# Reviewing a minibinder against a calcium-binding protein

A tyrosine on one of the target's helices marked this site, with a glutamate one turn away and a leucine-bearing loop nearby. The target was a calcium-binding protein, and the binder had 91 residues. All structures and all verdicts on binding came from computation, with nothing measured.

Target sequence: MVEEAIVDCYNESEQVTGLYTMIEDNLAVPFETTVLGVPVTVVRVQLTLRDEIVAVCRRAGTRQTVPLLDLPLPSPPPAGSEWIAAYHHWRRGG

Starting binder: SLKGYSMRIFFRLQTYDKNGKLVEEKLLQVLVDKNNNFVAIVYEDGEEVEYKLSDEAKKKIKEQIKVIKERAKKSKRKHAYRGETIKVKPQ

Structure prediction before any mutation:
């Protein structure tokens, strides 16, 4: 999975862009989860200026971002969450 | 989500003042059609909003689109590409 996301990449910025694309295309949104005891709805993912993938969440009528690597997944996880696991693996150097 | 577009390219856009100081920085999602026409999108308040590019930025992006499309012909990569940082002066 990681290899598919990073095929023919020249650098890490392009690798994370590939991982972002796989997550954006495959992750079933919206889905609900709980962050620090607060229910939130994940509505999409976004790539940031710092080359990090964040979850865009709705909470009580406002939007906020949560680093995707810090986002708890519900049980059962949303379809396409295997790409989030690939992102975890890539981050570890894997 | 390439409706009507053949390629998606992310660019870091850096805007510098006359003294060489960085005054603005954006991550652009550039959607390119088969004829190399393109639009730039940014996230504002969690939503995708079209970003108005200066003529200098458009020219530099056009040059990179040509290079990236040539690279794409030889690649099995189907995901978004990443361009080199675009450095410009304010409009």
């Amino acid at each position: 999975m990681v290899e598919e996301a990073i095929v023919d990449c020249y650098n890490e910025s392009e690798q994370v862009t590939g991982l972002y694309t796989m997550i954006e295309d495959n992750l079933a949104v919206p889905f609900e989860t709980t962050v620090l005891g607060v229910p939130v709805t994940v509505v999409r993912v976004q790539l940031t200026l710092r080359d990090e993938i964040v979850a865009v969440c709705r909470r009580a009528g406002t939007r906020q971002t949560v680093p995707l690597l810090d986002l708890p997944l519900p049980s059962p996880p949303p379809a396409g969450s295997e790409w989030i696991a690939a992102y975890h693996h890539w981050r570890r150097g894997g | 989500s390439l409706k009507g577009y053949s390629m998606r390219i992310f660019f870091r856009l850096q805007t510098y003042d006359k003294n060489g100081k960085l005054v603005e920085e954006k991550l652009l999602q550039v959607l390119v059609d088969k004829n190399n026409n393109f639009v730039a999108i940014v996230y504002e308040d969690g939503e995708e909003v079209e970003y108005k590019l200066s003529d200098e930025a458009k020219k530099k992006i056009k040059e990179q689109i040509k290079v990236i499309k040539e690279r794409a012909k030889k690649s099995k990569r189907k995901h978004a590409y990443r361009g080199e940082t675009i450095k410009v002066k304010p409009q």

At the start, the binder's first two strands lay against target T17, Y20, E24, L47 and L49. Binder R71 and the loop following it met the target's acidic N-terminal region, including D8 and E14. Each design was compared with the parent sequence, meaning the best one so far.

## Y43E and G46R

The loop substitutions Y43E and G46R were predicted to improve binding and were carried forward. Binder Y43 had rested on target R44 and Q46, whereas E43 hydrogen-bonded to target Y20 and lay against L47. Binder G46 had offered only a backbone hydrogen bond to target R44, but R46 reached Y20 and formed a salt bridge with E24. These gains may have outweighed the like charges near each new side chain, though neither substitution was tested alone.

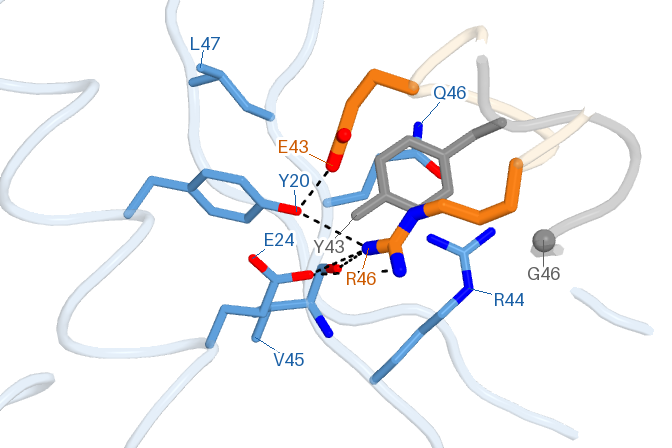
Y43E and G46R near target Y20, E24 and R44, with the old binder overlaid on the new pose, old side chains gray, new ones orange and target residues blue. Each close-up shows one of several predicted models, with close polar atoms joined by dashes; the description keeps to bonds found in a majority of the models.

## R8A and Y81E

Combining R8A in the first strand with Y81E in the C-terminal loop gave a lower-ranking design. Binder R8 had touched target T21 and formed salt bridges with E24 and D25, all beyond the reach of alanine. Position 81 only grazed the target either way. The lost charge pairing was a plausible cause, but the added acid may have contributed.

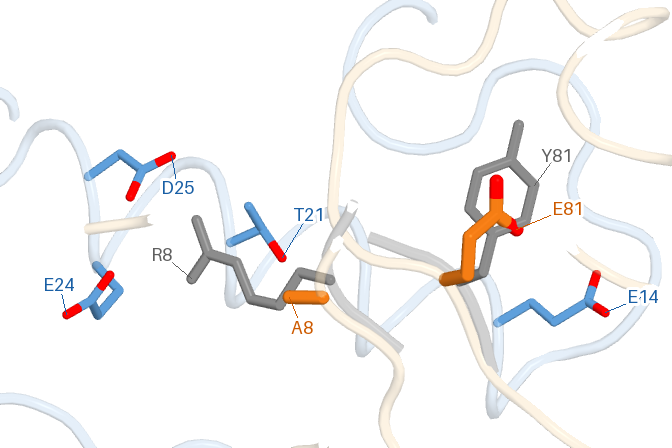
R8A and Y81E with target E14, T21, E24 and D25.

## E25F and R71L

With E25F in the second strand and R71L in the helix, the design was far inferior by the score. The complex could no longer be placed reliably, so the new contacts were unknown. Binder E25 had leaned on target L49. Binder R71 had hydrogen-bonded to the backbone of target D8, lain against Y10 and paired with E14. Leucine could not supply those polar interactions, although the phenylalanine may have shared the blame.

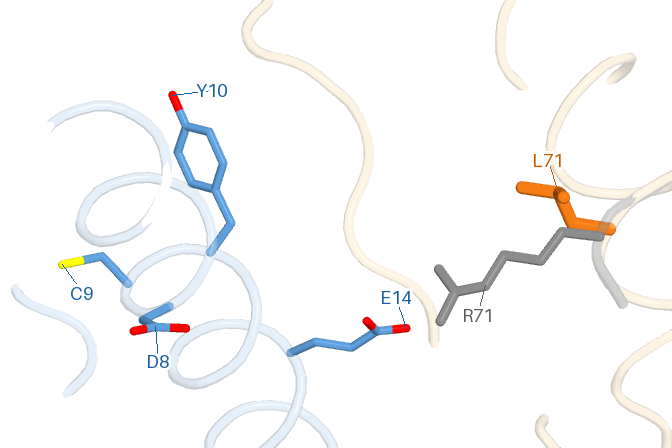
R71L beside target D8, C9, Y10 and E14.

## R8W

On its own, R8W underperformed in silico. The tryptophan lay against target T21 and E24 but could not replace the salt bridges to E24 and D25. Together with the alanine design, this suggested that the acidic patch favored positive charge over bulk.

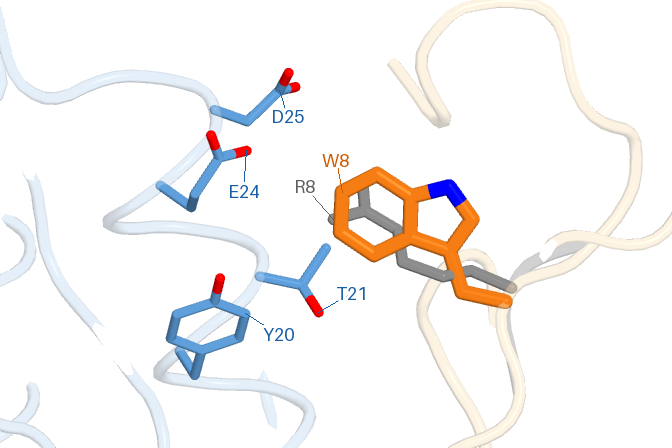
R8W facing target Y20, T21, E24 and D25.

## R46H and K76R

The loop pair R46H and K76R was predicted to be harmless, and the parent sequence stayed. Binder H46 gave up the links to target Y20 and E24 and hydrogen-bonded to R44, no longer setting a full positive charge beside it. Binder R76 kept the backbone hydrogen bond to target D8 while adding a salt bridge there and contact with V7. Gains and losses may have cancelled, or both may have been small.

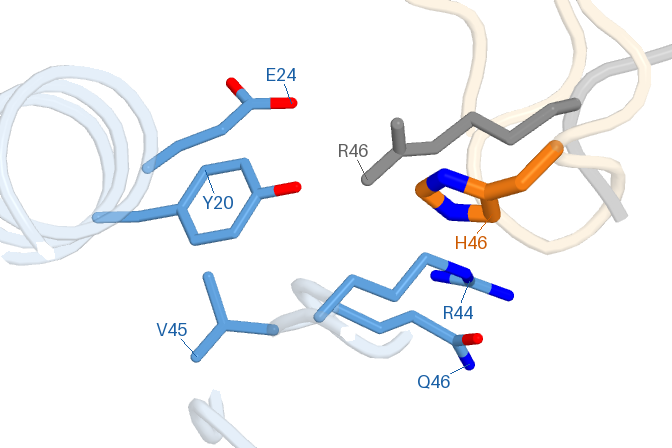
R46H near target Y20, E24, R44, V45 and Q46.

## Q29R

Q29R, in the second strand, was predicted to be helpful and joined the parent sequence. The glutamine had made no lasting contact, while the longer, charged arginine hydrogen-bonded to target Y20 and formed a salt bridge with E24. Binder R46 let go of Y20, so R29 appeared to take over its role, perhaps from a better position.

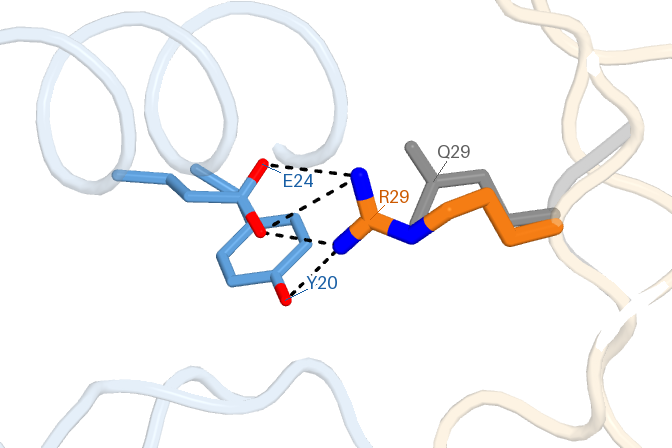
Q29R with target Y20 and E24.

## R46Q and S75Y

Binding was predicted to suffer from the loop substitutions R46Q and S75Y. Binder Q46 escaped the repulsion from target R44 and lay against R63 and T65. Binder Y75 exchanged the serine's hydrogen bond to target D8 for packing on D8 and Y10, plus a hydrogen bond to Y10. Meanwhile, binder E43 left target Y20 for R44 and Q46. That rearrangement may have cost more than the new contacts returned.

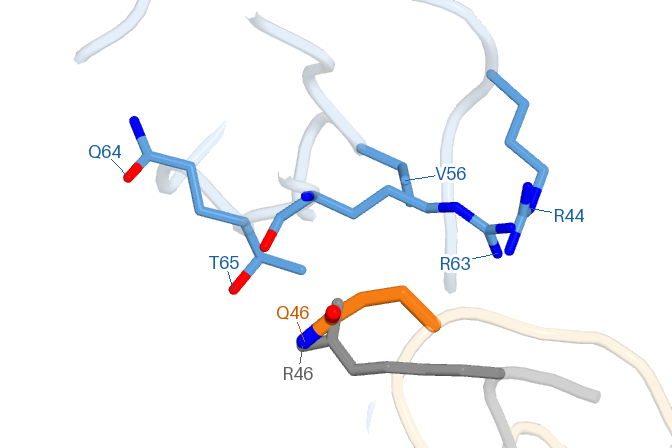
R46Q with target R44, R63 and T65, the old binder overlaid on the new pose.

## R71V and R82H

The design carrying R71V in the helix and R82H in the C-terminal loop ranked lower. Valine lost the arginine's hold on target D8, Y10 and E14. Binder H82 still touched target E14 and hydrogen-bonded to T17, but lacked the salt bridge to D51. Both substitutions took positive charge away from an acidic surface, a likely cost that could not be assigned to either alone.

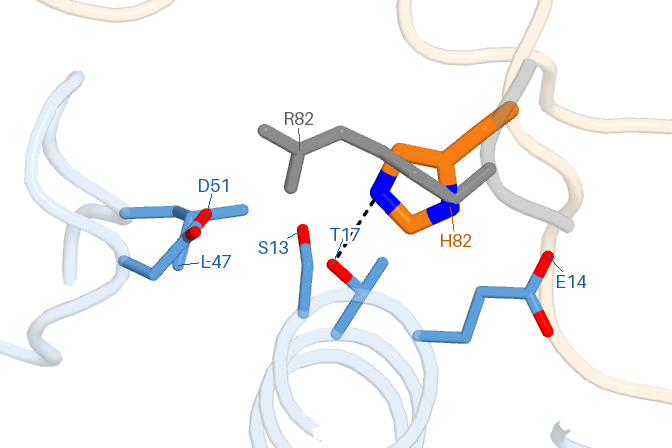
R82H among target S13, E14, T17, L47 and D51.

## E25R and K26I

E25R and K26I, neighbors in the second strand, left the ranking about level and were not kept. Binder R25 leaned on target L49 as the glutamate had, and position 26 still only brushed it. The contact at 25 probably used the side chain's hydrocarbon stem, which would explain why reversing the charge was tolerated.

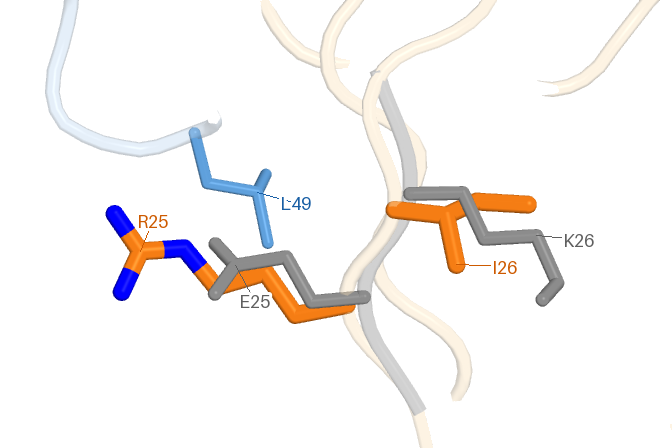
E25R and K26I beside target L49.

## K26H and E44D

Pairing K26H with the loop substitution E44D made little difference to predicted binding, so the parent sequence stood. Position 26 again had only glancing contact with target L49. Binder E44 had lain against target Q46 and T48 and hydrogen-bonded to the L49 backbone, whereas the shorter aspartate made just a backbone hydrogen bond to Q46. This edge of the interface seemed forgiving.

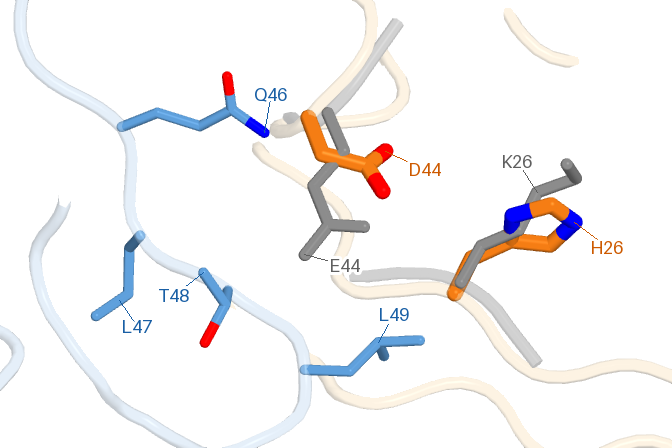
E44D and K26H along target Q46, L47, T48 and L49.

## Y81D

Y81D was predicted to be severely harmful. The tyrosine had scarcely touched target E14 and T17, but the aspartate put a negative charge near E14. Binder E43 also lost its hold on target Y20. Repulsion was a reasonable inference, and the earlier design containing Y81E had also fallen, though the sparse local contacts did not fully explain so large a drop.

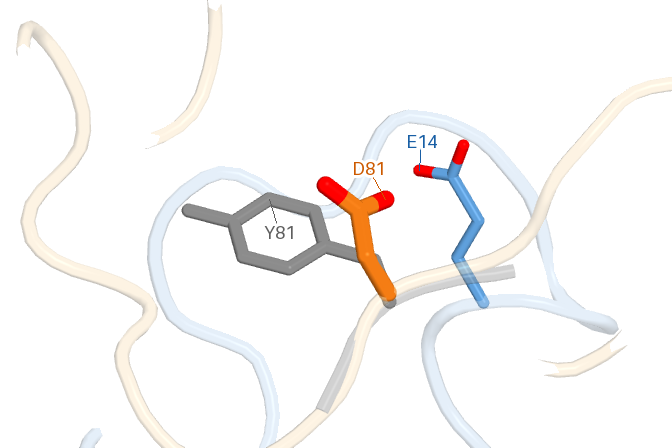
Y81D next to target E14.

## E44Q

E44Q performed about as well as the parent sequence in silico and was not adopted. The glutamine stayed against target Q46 but lost T48 and the hydrogen bond to the L49 backbone. As with aspartate, those contacts appeared dispensable, and here the negative charge did too.

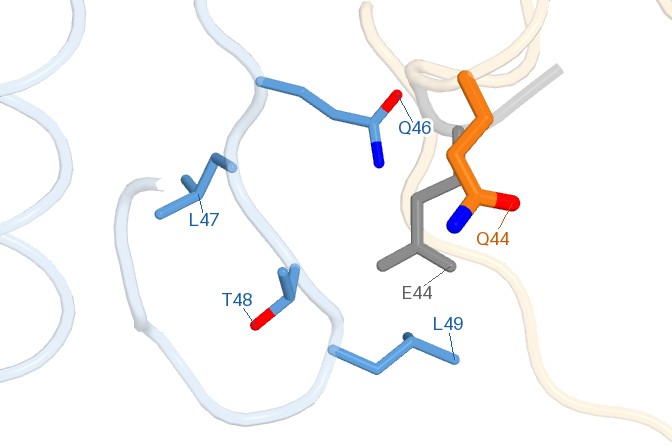
E44Q along target Q46, L47, T48 and L49.

## R8Y and R29L

The strand substitutions R8Y and R29L ranked far below the parent sequence. Binder Y8 only skimmed target T21 and D25, and binder L29 made no stable contact. The salt bridges to target E24 and D25 disappeared, along with the hydrogen bond from position 29 to Y20. The steep fall probably reflected stripping the acidic patch of its arginine partners together.

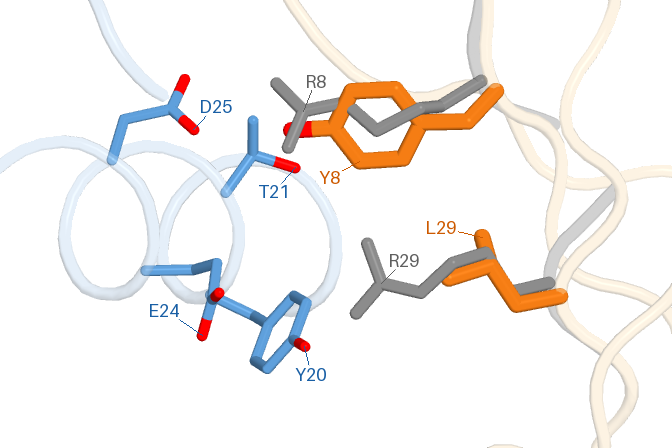
R8Y and R29L facing target Y20, T21, E24 and D25.

## E48K and A80S

E48K and A80S, both in loops, were superior by the score and entered the parent sequence. Binder S80 kept the alanine's contact with target T21 and added a hydrogen bond to it. Binder K48 replaced a glutamate that had no regular partner, and its only notable feature was a like charge near target R44. The serine offered the clearer explanation, but a more positive binder might also have suited this acidic target.

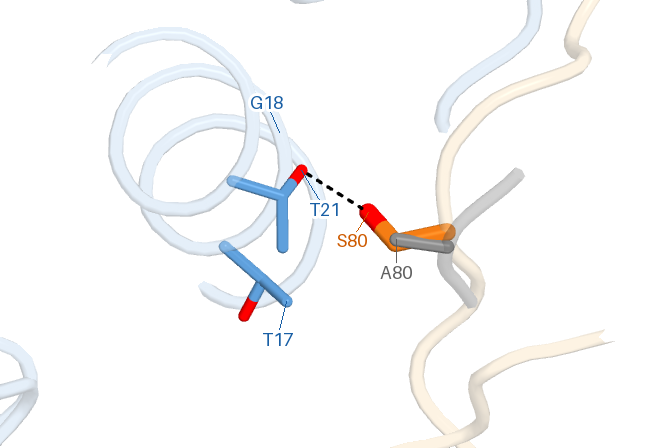
A80S beside target T17, G18 and T21.

## K48I and S80A

Introducing K48I with the reversion S80A was predicted to impair binding. Binder I48 made no persistent contact, and A80 touched target T21 without the hydrogen bond. Binder E43 also moved from target Y20 to R44. The result was consistent with a useful hydroxyl at 80, but position 48 had again changed alongside it, so the two effects remained entangled.

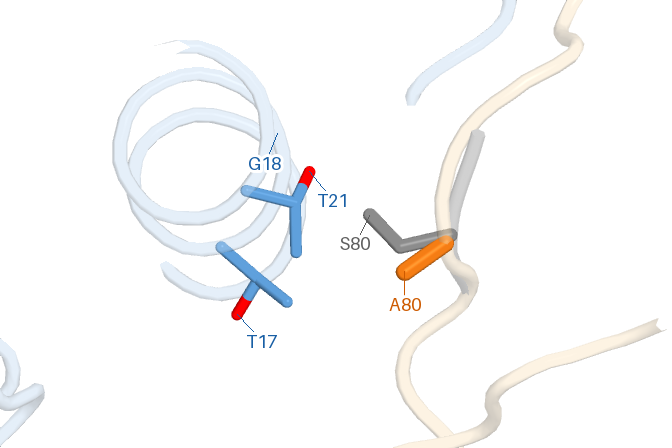
S80A beside target T17, G18 and T21.

## R29G

R29G underperformed the parent sequence in silico. Glycine abandoned target Y20 and E24, and although binder R46 picked up both, the ranking did not recover. This supported 29 as the better position for that arginine, with the caveat that glycine may also have loosened the strand.

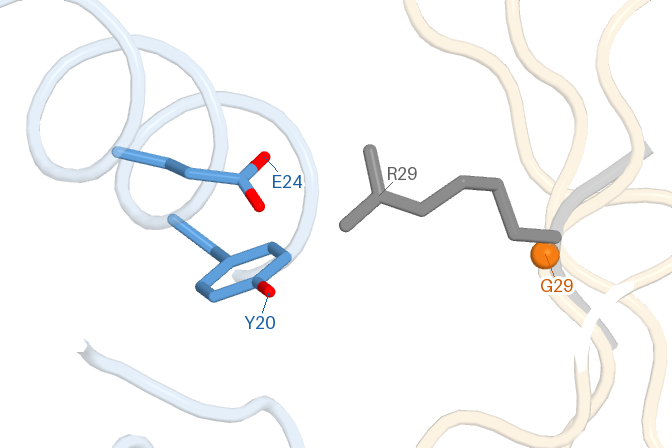
R29G with target Y20 and E24.

## H79P

The loop substitution H79P was predicted to weaken binding. Binder H79 had hydrogen-bonded to target T21 and the backbone of E4 and A5, while nestling against A5, G18 and M22. Proline, which has no hydrogen-bond donor and restricts the backbone, only rested on T21. The histidine's combination of shape and polarity apparently suited this niche.

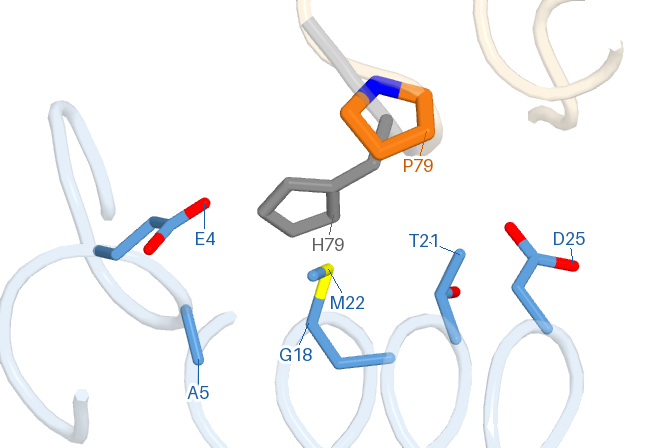
H79P among target E4, A5, G18, T21, M22 and D25.

## The best design

The best design carried Q29R, Y43E, G46R, E48K and A80S. It ranked far above the start, and its interface was predicted with confidence.

Final binder: SLKGYSMRIFFRLQTYDKNGKLVEEKLLRVLVDKNNNFVAIVEEDREKVEYKLSDEAKKKIKEQIKVIKERAKKSKRKHSYRGETIKVKPQ

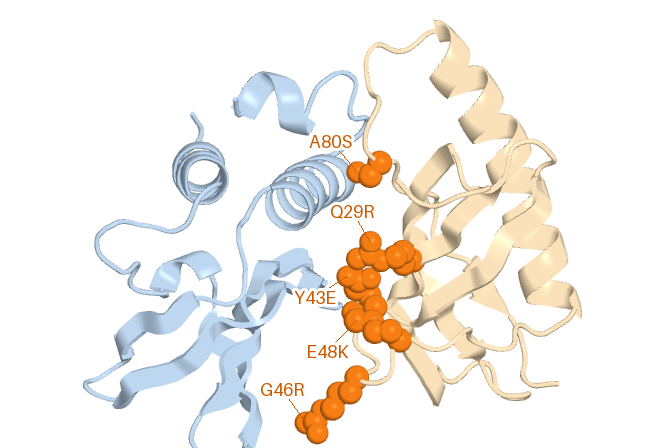
The final complex, with the target pale blue, the binder pale orange and side chains that differ from the start as orange spheres.

## What the target wanted

The predictions favored long, positive side chains facing the target's acids. The clearest cases were binder R8, against target E24 and D25, and binder R29, against Y20 and E24. Binder R71 near target E14 and binder R82 near D51 also looked worth keeping, though they were changed only in pairs.

Around target T21, the predictions favored hydrogen-bonding side chains: histidine at binder 79 and, less certainly, serine at 80. Binder E43 lay against target Y20, a contact lost in several weaker designs. Binder F10, R12, L27 and R77 also lined the interface but were never varied. Binder positions 26 and 44 accepted the replacements tried, position 25 accepted arginine, and R46 made no steady favorable contact in the final model.

The changes to avoid, by these predictions, were uncharged replacements for the arginines at binder 8 and 29, and probably 71 and 82, proline at 79, and an acid at 81 beside target E14.